The target is the acyl-coenzyme A thioesterase THEM4 from Synergistota.

Target sequence: MEKMPRSRGCFVCGSPEENRRSLGVEIFWNEEENRTEIRIHPDPTWCGYEGIVHGGIIASVFDDAMAWAVRKTIGSWAVTGEMSVRYLRPVQEGKEYVVEGRVDRLSGRKITTAARMADCSGKTVAEATALFIRMPGGGS

Starting minibinder: GKLMKEALALLREIVNKYFDEDDDDEDDFIEFEKREKEEDGKKKPYIYIRLRFKLKSGKMVDLEYDYRKNDPDNNKFIEKLRELLKQ

Computed backbone of the complex, before any changes:
Amino acid sequence: MEKMPRSRGCFVCGSPEENRRSLGVEIFWNEEENRTEIRIHPDPTWCGYEGIVHGGIIASVFDDAMAWAVRKTIGSWAVTGEMSVRYLRPVQEGKEYVVEGRVDRLSGRKITTAARMADCSGKTVAEATALFIRMPGGGS
Amino acid sequence: GKLMKEALALLREIVNKYFDEDDDDEDDFIEFEKREKEEDGKKKPYIYIRLRFKLKSGKMVDLEYDYRKNDPDNNKFIEKLRELLKQ
Repeated sequence: MEKMPRSRGCFVCGSPEENRRSLGVEIFWNEEENRTEIRIHPDPTWCGYEGIVHGGIIASVFDDAMAWAVRKTIGSWAVTGEMSVRYLRPVQEGKEYVVEGRVDRLSGRKITTAARMADCSGKTVAEATALFIRMPGGGS
Repeated sequence: GKLMKEALALLREIVNKYFDEDDDDEDDFIEFEKREKEEDGKKKPYIYIRLRFKLKSGKMVDLEYDYRKNDPDNNKFIEKLRELLKQ
């Protein structure tokens, strides 16, 4: 899988050296399945309730996974217009999870995306959909 | 691998050249969907791609393709995308 570069200063995939609050996750592109892939191993600094990862942290990882899928599929950056997250099971510190993001549809400036987080057994623990808006003149 | 990267690059060029960014009726679009098809008792994944847009001549293109790993028809899809970019 191709490793994505770190977005400068990003809270999710940015280098901790450039943003000490970054989660520092590494994002990969799975060409065969046309999706991003992120492996996370949450630590106590990700938690809202003791031992339980904050829902906002989960949402931020989904957002970045889908944003990179937009970058890889469409070739441009976009801003999140809306996101819906469904939390199905608690995400726990000290366990490993896989996050994936994909583009479902592009029309005009609207890009529809979806994301999923699974535990080590492959069971879905959370999922998201989002609408991204393509930046004017963006493409690289 | 390599062919999917090239297909995405060509699709981006089509979007840049032909799609109307202000199209409120959403006539121009690209869709992607992961699908499976059973062959010889085994499930084989593929990526469904649908591409709809208007050529400079005004002719509507509505193209569907099932992108499978190592399928020789993938080259024909790539060549079709290149041909559309010339119109």

Every structure and every judgment about binding here is a computed prediction, and nothing has been measured.

We begin with E21Q+D22W+I30R in the binder. Its loop residues E21 and D22 form salt bridges with target R109, E21 also pairs with target R134, and I30 makes a backbone hydrogen bond with target L106. The calculation strongly disfavors this variant and finds no reliable pose. Removing two acids that face arginines may be costly, but the three replacements cannot be separated.

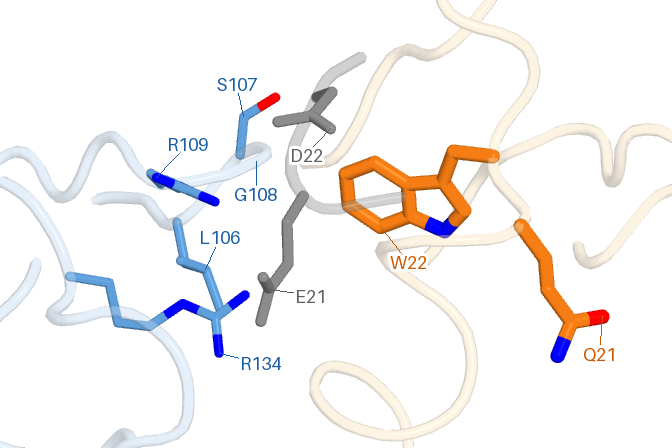
E21Q and D22W, overlaid on the earlier pose near target R109 and R134, with old side chains gray, new ones orange and target residues blue. Only one of the repeated predictions is pictured each time, with dashes for its possible hydrogen bonds; the discussion ignores those that don't recur across predictions.

Next is G1A+R12L+E31R. Binder G1 grazes target E31. R12, on the first helix, hydrogen-bonds to the backbone of target K72 and rests against I74 and G75, while the binder's own E31 pairs with target R105. This combination is also heavily disfavored. L12 keeps only the I74 contact, and R31 hardly reaches the target. Leucine's side chain cannot hydrogen-bond, and the charge reversal puts an arginine near an arginine, so either could contribute.

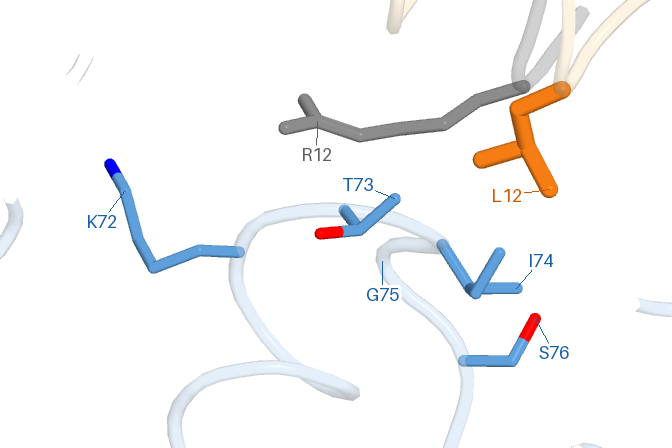
R12L beside target K72, I74 and G75.

R12Q alone changes that same arginine, with its bond to the target's K72 backbone. The calculation is indifferent, and the starting sequence remains the working design. Q12 hydrogen-bonds to the backbones of target K72 and T73 and lies against T73, I74 and G75. A neutral hydrogen-bond donor apparently serves as well as a charged one.

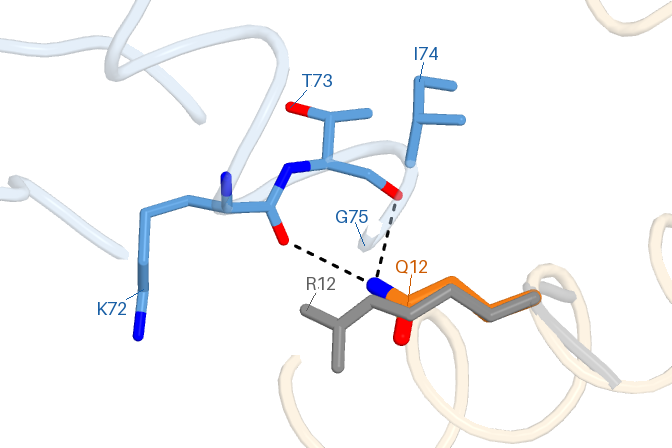
R12Q with target K72 through G75.

E21R+D22N+F32I replaces the two acids facing target R109, along with F32, a strand residue that sits against target T73 and V103 and shares a backbone hydrogen bond with D104. The variant is sharply disfavored, with no dependable placement on the target. Charge repulsion at 21 and a smaller side chain at 32 are both plausible causes.

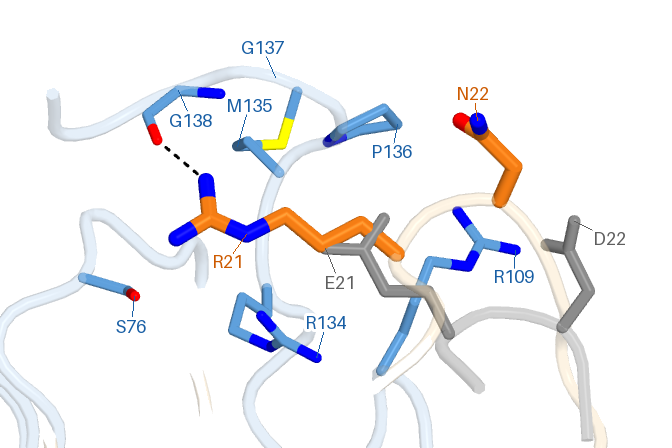
E21R and D22N near target R109, R134 and P136.

V15I adds one methyl group to a helix residue that touches target L106. The calculation favors it, and it becomes the working design. I15 reaches target I74 as well as L106, probably filling the hydrophobic space between them better. Nearby, the backbone of binder F19 gains a hydrogen bond to target R134, while E21 loses its salt bridge there.

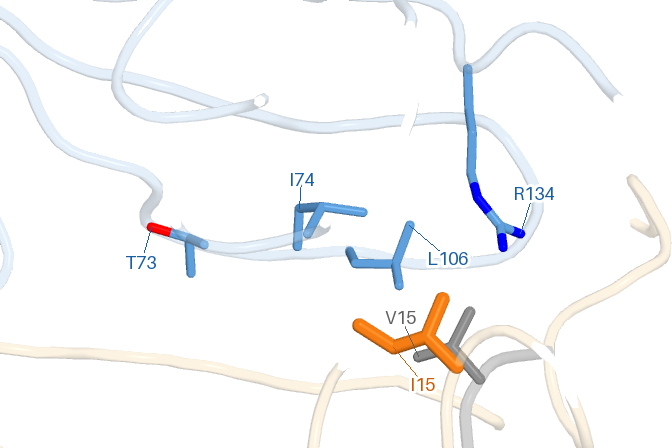
V15I with target I74 and L106.

I15W puts a much larger side chain against target I74 and L106. It is disfavored, so isoleucine stays. W15 keeps both contacts, extends to target G108, R109, I111 and R134, and hydrogen-bonds to the G108 backbone. However, binder R12 trades its bond to target K72 for one to I74. The ring may be shifting the helix, and touching more of the target need not mean fitting it better.

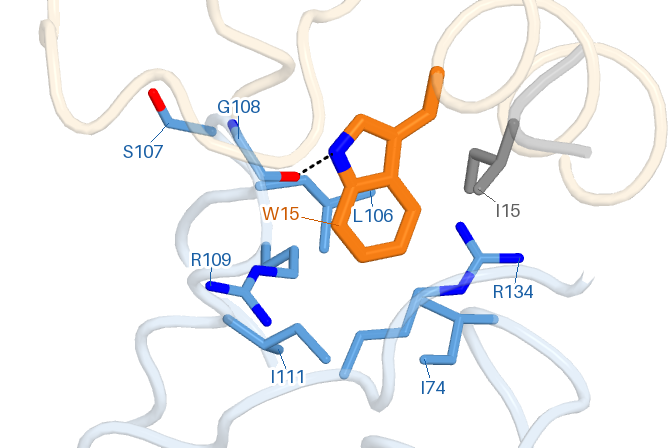
I15W among target I74, L106, G108, R109, I111 and R134.

F19S changes the binder loop residue whose ring lies on target L106 and whose backbone bonds to R134. The calculation disfavors the replacement. S19 loses both interactions and only skims target G108 and R134. Serine is presumably too small and polar to cover the leucine.

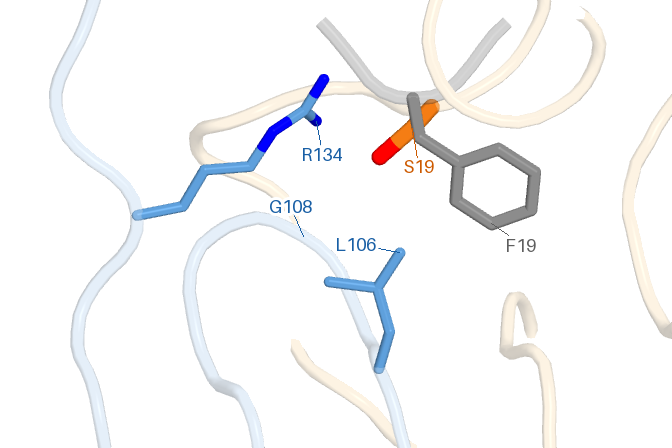
F19S near target L106, G108 and R134.

In A9K+I15V+F29Y, binder A9 has no lasting target contact, I15 spans target I74 and L106, and F29 lies along target R105 and S107. This variant is disfavored. K9 makes no stable contact either, Y29 keeps the phenylalanine's partners, and V15 loses I74. The bond from binder F19 to target R134 also disappears. Looser packing may matter, though no single replacement can be blamed.

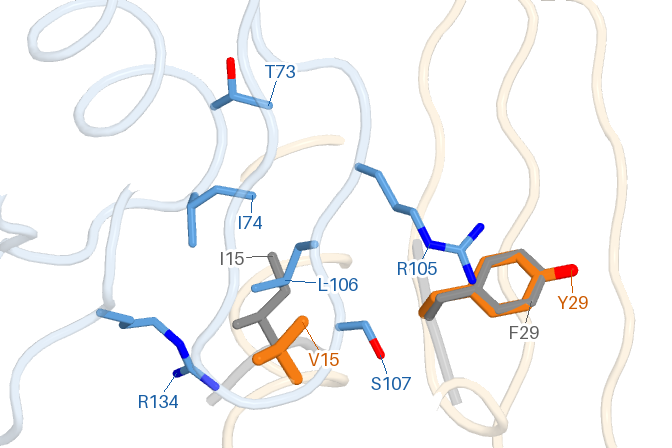
F29Y and I15V with target I74, R105, L106 and S107.

F19W enlarges the ring that covers target L106, at the position whose backbone bonds to R134. The result is disfavored by the calculation. Like serine, tryptophan loses both interactions and just brushes target G108 and R134. With a smaller and a larger residue both faring worse, this site seems to depend on phenylalanine's particular shape.

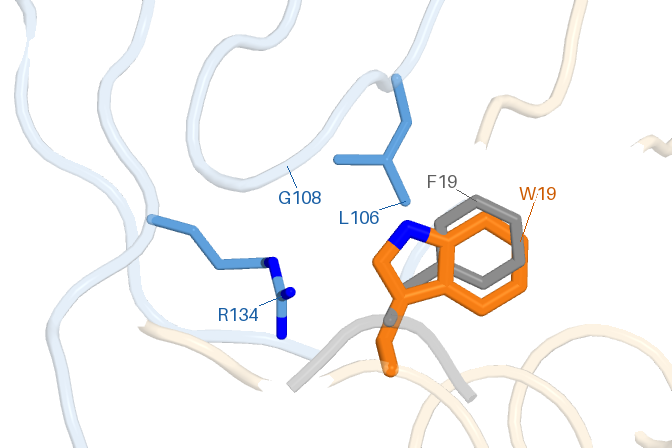
F19W near target L106, G108 and R134.

F32L swaps the binder's ring against target T73 and V103 for an aliphatic side chain. The calculation disfavors it. L32 preserves the backbone bond to target D104 but loses both packing contacts, and a restored salt bridge from binder E21 to target R134 does not compensate. The strands still pair, so the likely deficit is the leucine's shorter reach.

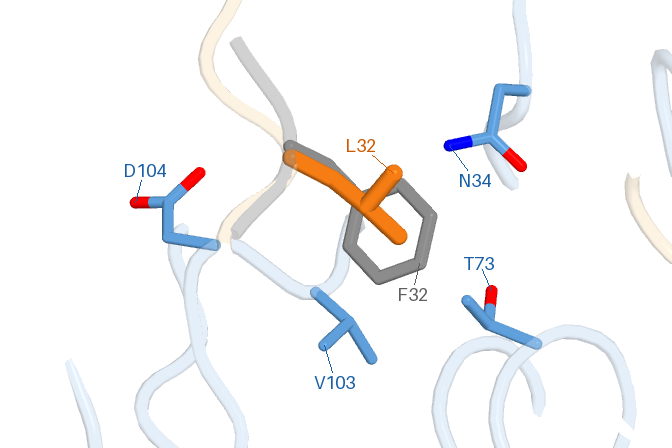
F32L with target T73, V103 and D104.

Now consider E21P+D23E+K34P. In the working design, E21 only grazes target R109, D23 has no consistent partner, and K34 forms a salt bridge with target E33. This set is favored, and all three replacements are carried forward. P21 rests against target R134, E23 lightly touches G108 and R109, and P34 gives up the salt bridge to sit against target R102. The prolines may help through packing or by stiffening the backbone, but their separate effects are unknown.

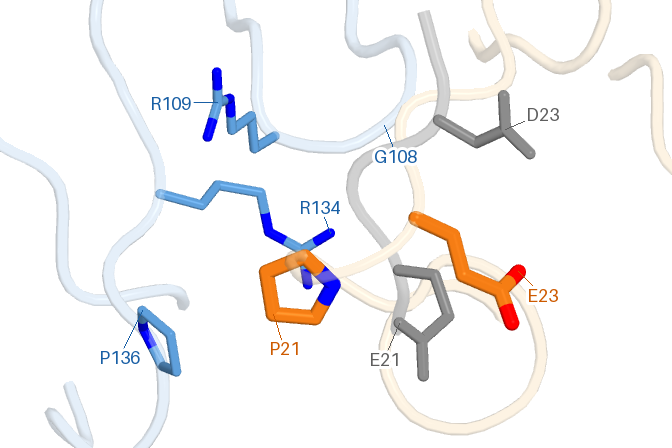
E21P and D23E near target G108, R109 and R134.

I15V, now by itself, trims the side chain between target I74 and L106. It is neither favored nor disfavored, and the working design keeps I15. In this background valine reaches both target residues, which it did not do earlier. That suggests that bridging the pair matters more than the extra methyl group itself.

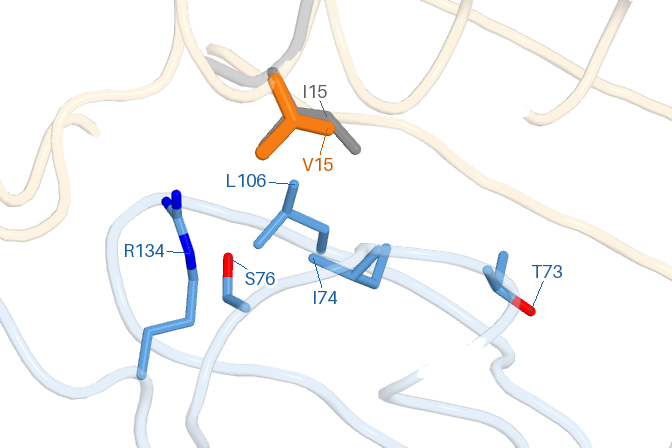
I15V with target I74 and L106.

R12L+F29I+F32L alters three binder contacts: R12 on target K72 through G75, F29 on R105 and S107, and F32 on T73 and V103. The calculation strongly disfavors the variant and cannot place it with confidence. F32L was already costly alone, and removing a hydrogen-bond donor and a second ring may add to the damage.

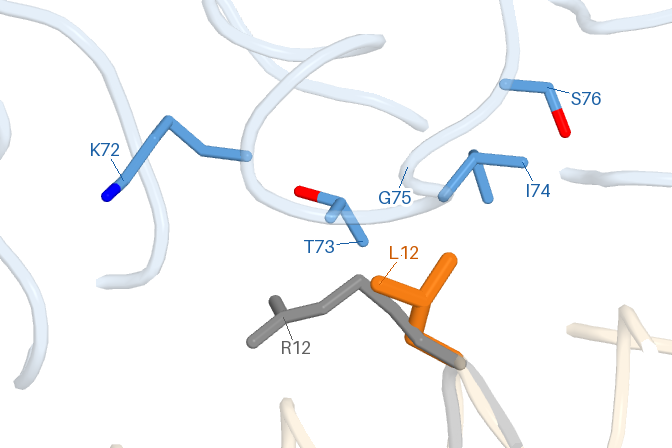
R12L, overlaid on the earlier pose beside target K72 through G75.

K2S+A7I+R12Q combines two binder positions that have no regular target contact, K2 and A7, with the arginine bonded to the target's K72 backbone. The calculation favors this variant, which becomes the working design. S2 hydrogen-bonds to target E31 and E32, and binder Y67 gains a bond to E32 as well. I7 remains off the interface, and Q12 again bonds to the backbones of target K72 and T73. Since R12Q alone made no difference earlier, the new bonds to the acidic loop are an attractive explanation, although no variant isolates them.

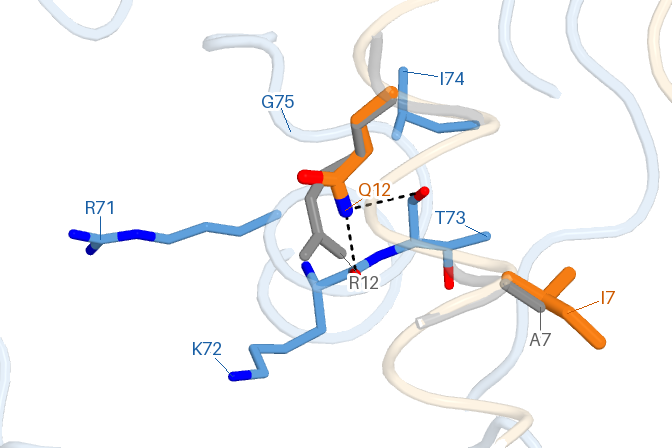
R12Q and A7I, with target R71 through G75.

E23K+F29W+F32R changes the binder glutamate that brushes target G108 and R109, the ring on R105 and S107, and the ring on T73 and V103. It is heavily disfavored, and no credible pose emerges. Arginine at 32 would bring a charge into a largely nonpolar contact, and lysine at 23 could repel target R109. The tryptophan's role is unresolved.

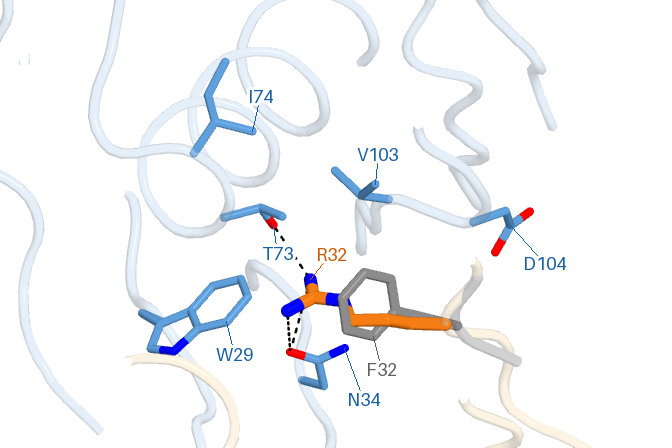
F32R near target T73, I74, V103 and D104.

In P21A+F32Y+I47T, binder P21 lies against target R134, F32 against T73 and V103, and I47, on the second strand, against E33 and N34. The calculation disfavors the combination. A21 still touches R134, and Y32 keeps its contacts and adds target I74, but T47 loses its hold on the target. That lost packing is the most visible cost, though a looser loop or a poorly accommodated tyrosine hydroxyl could also contribute.

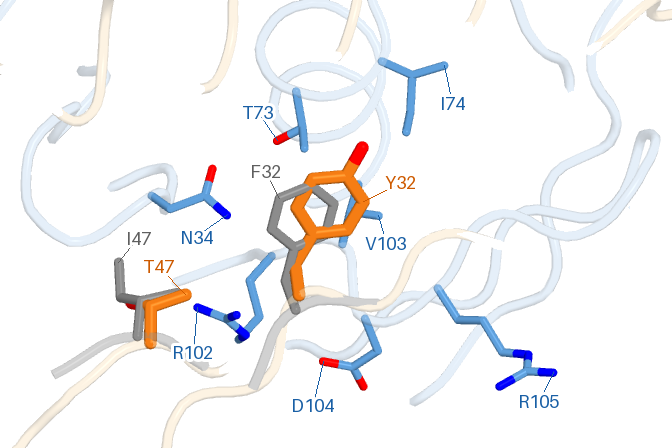
F32Y and I47T with target N34, T73, I74 and V103.

The best design overall therefore carries K2S+A7I+R12Q+V15I+E21P+D23E+K34P. The calculation favors it greatly over the start and predicts its interface with confidence.

Final sequence: GSLMKEILALLQEIINKYFDPDEDDEDDFIEFEPREKEEDGKKKPYIYIRLRFKLKSGKMVDLEYDYRKNDPDNNKFIEKLRELLKQ

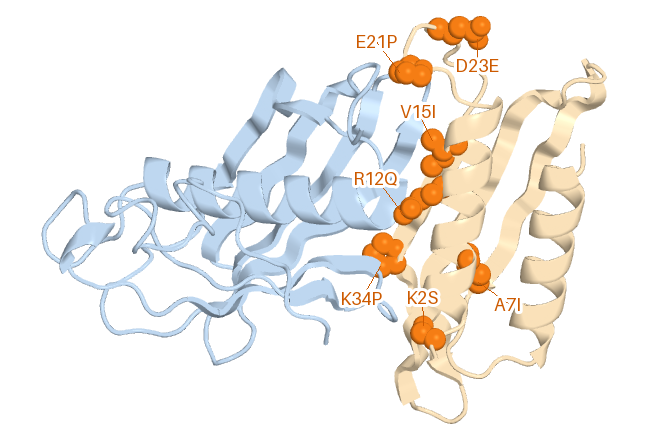
The final complex, with the target pale blue, the binder pale orange and the side chains that differ from the start as orange spheres.

So what does this target want? The predictions favor a binder strand, residues 28 to 32, that makes backbone hydrogen bonds with target D104, L106 and S107. In the best design, that strand offers F29 to target R105 and S107, an acid at 31 to R105, and F32 to T73 and V103. Beside it, the predictions favor a medium-sized branched side chain at binder position 15, bridging target I74 and L106, and phenylalanine at 19 covering L106. Binder position 12 appears to need a hydrogen-bond donor for the target backbone around K72, either glutamine or arginine.

At the edges, the favored design has serine at 2 and tyrosine at 67 bonding to the target's acidic loop, prolines at 21 and 34 against target R134 and R102, and isoleucine at 47 against target E33 and N34. None of these was tested alone.

The predictions argue against tryptophan at 15 or 19, serine at 19 and leucine at 32. With less certainty, because these appeared only in combinations, they also discourage leucine at 12, positive charge facing the target's arginines, and a charged residue at 32.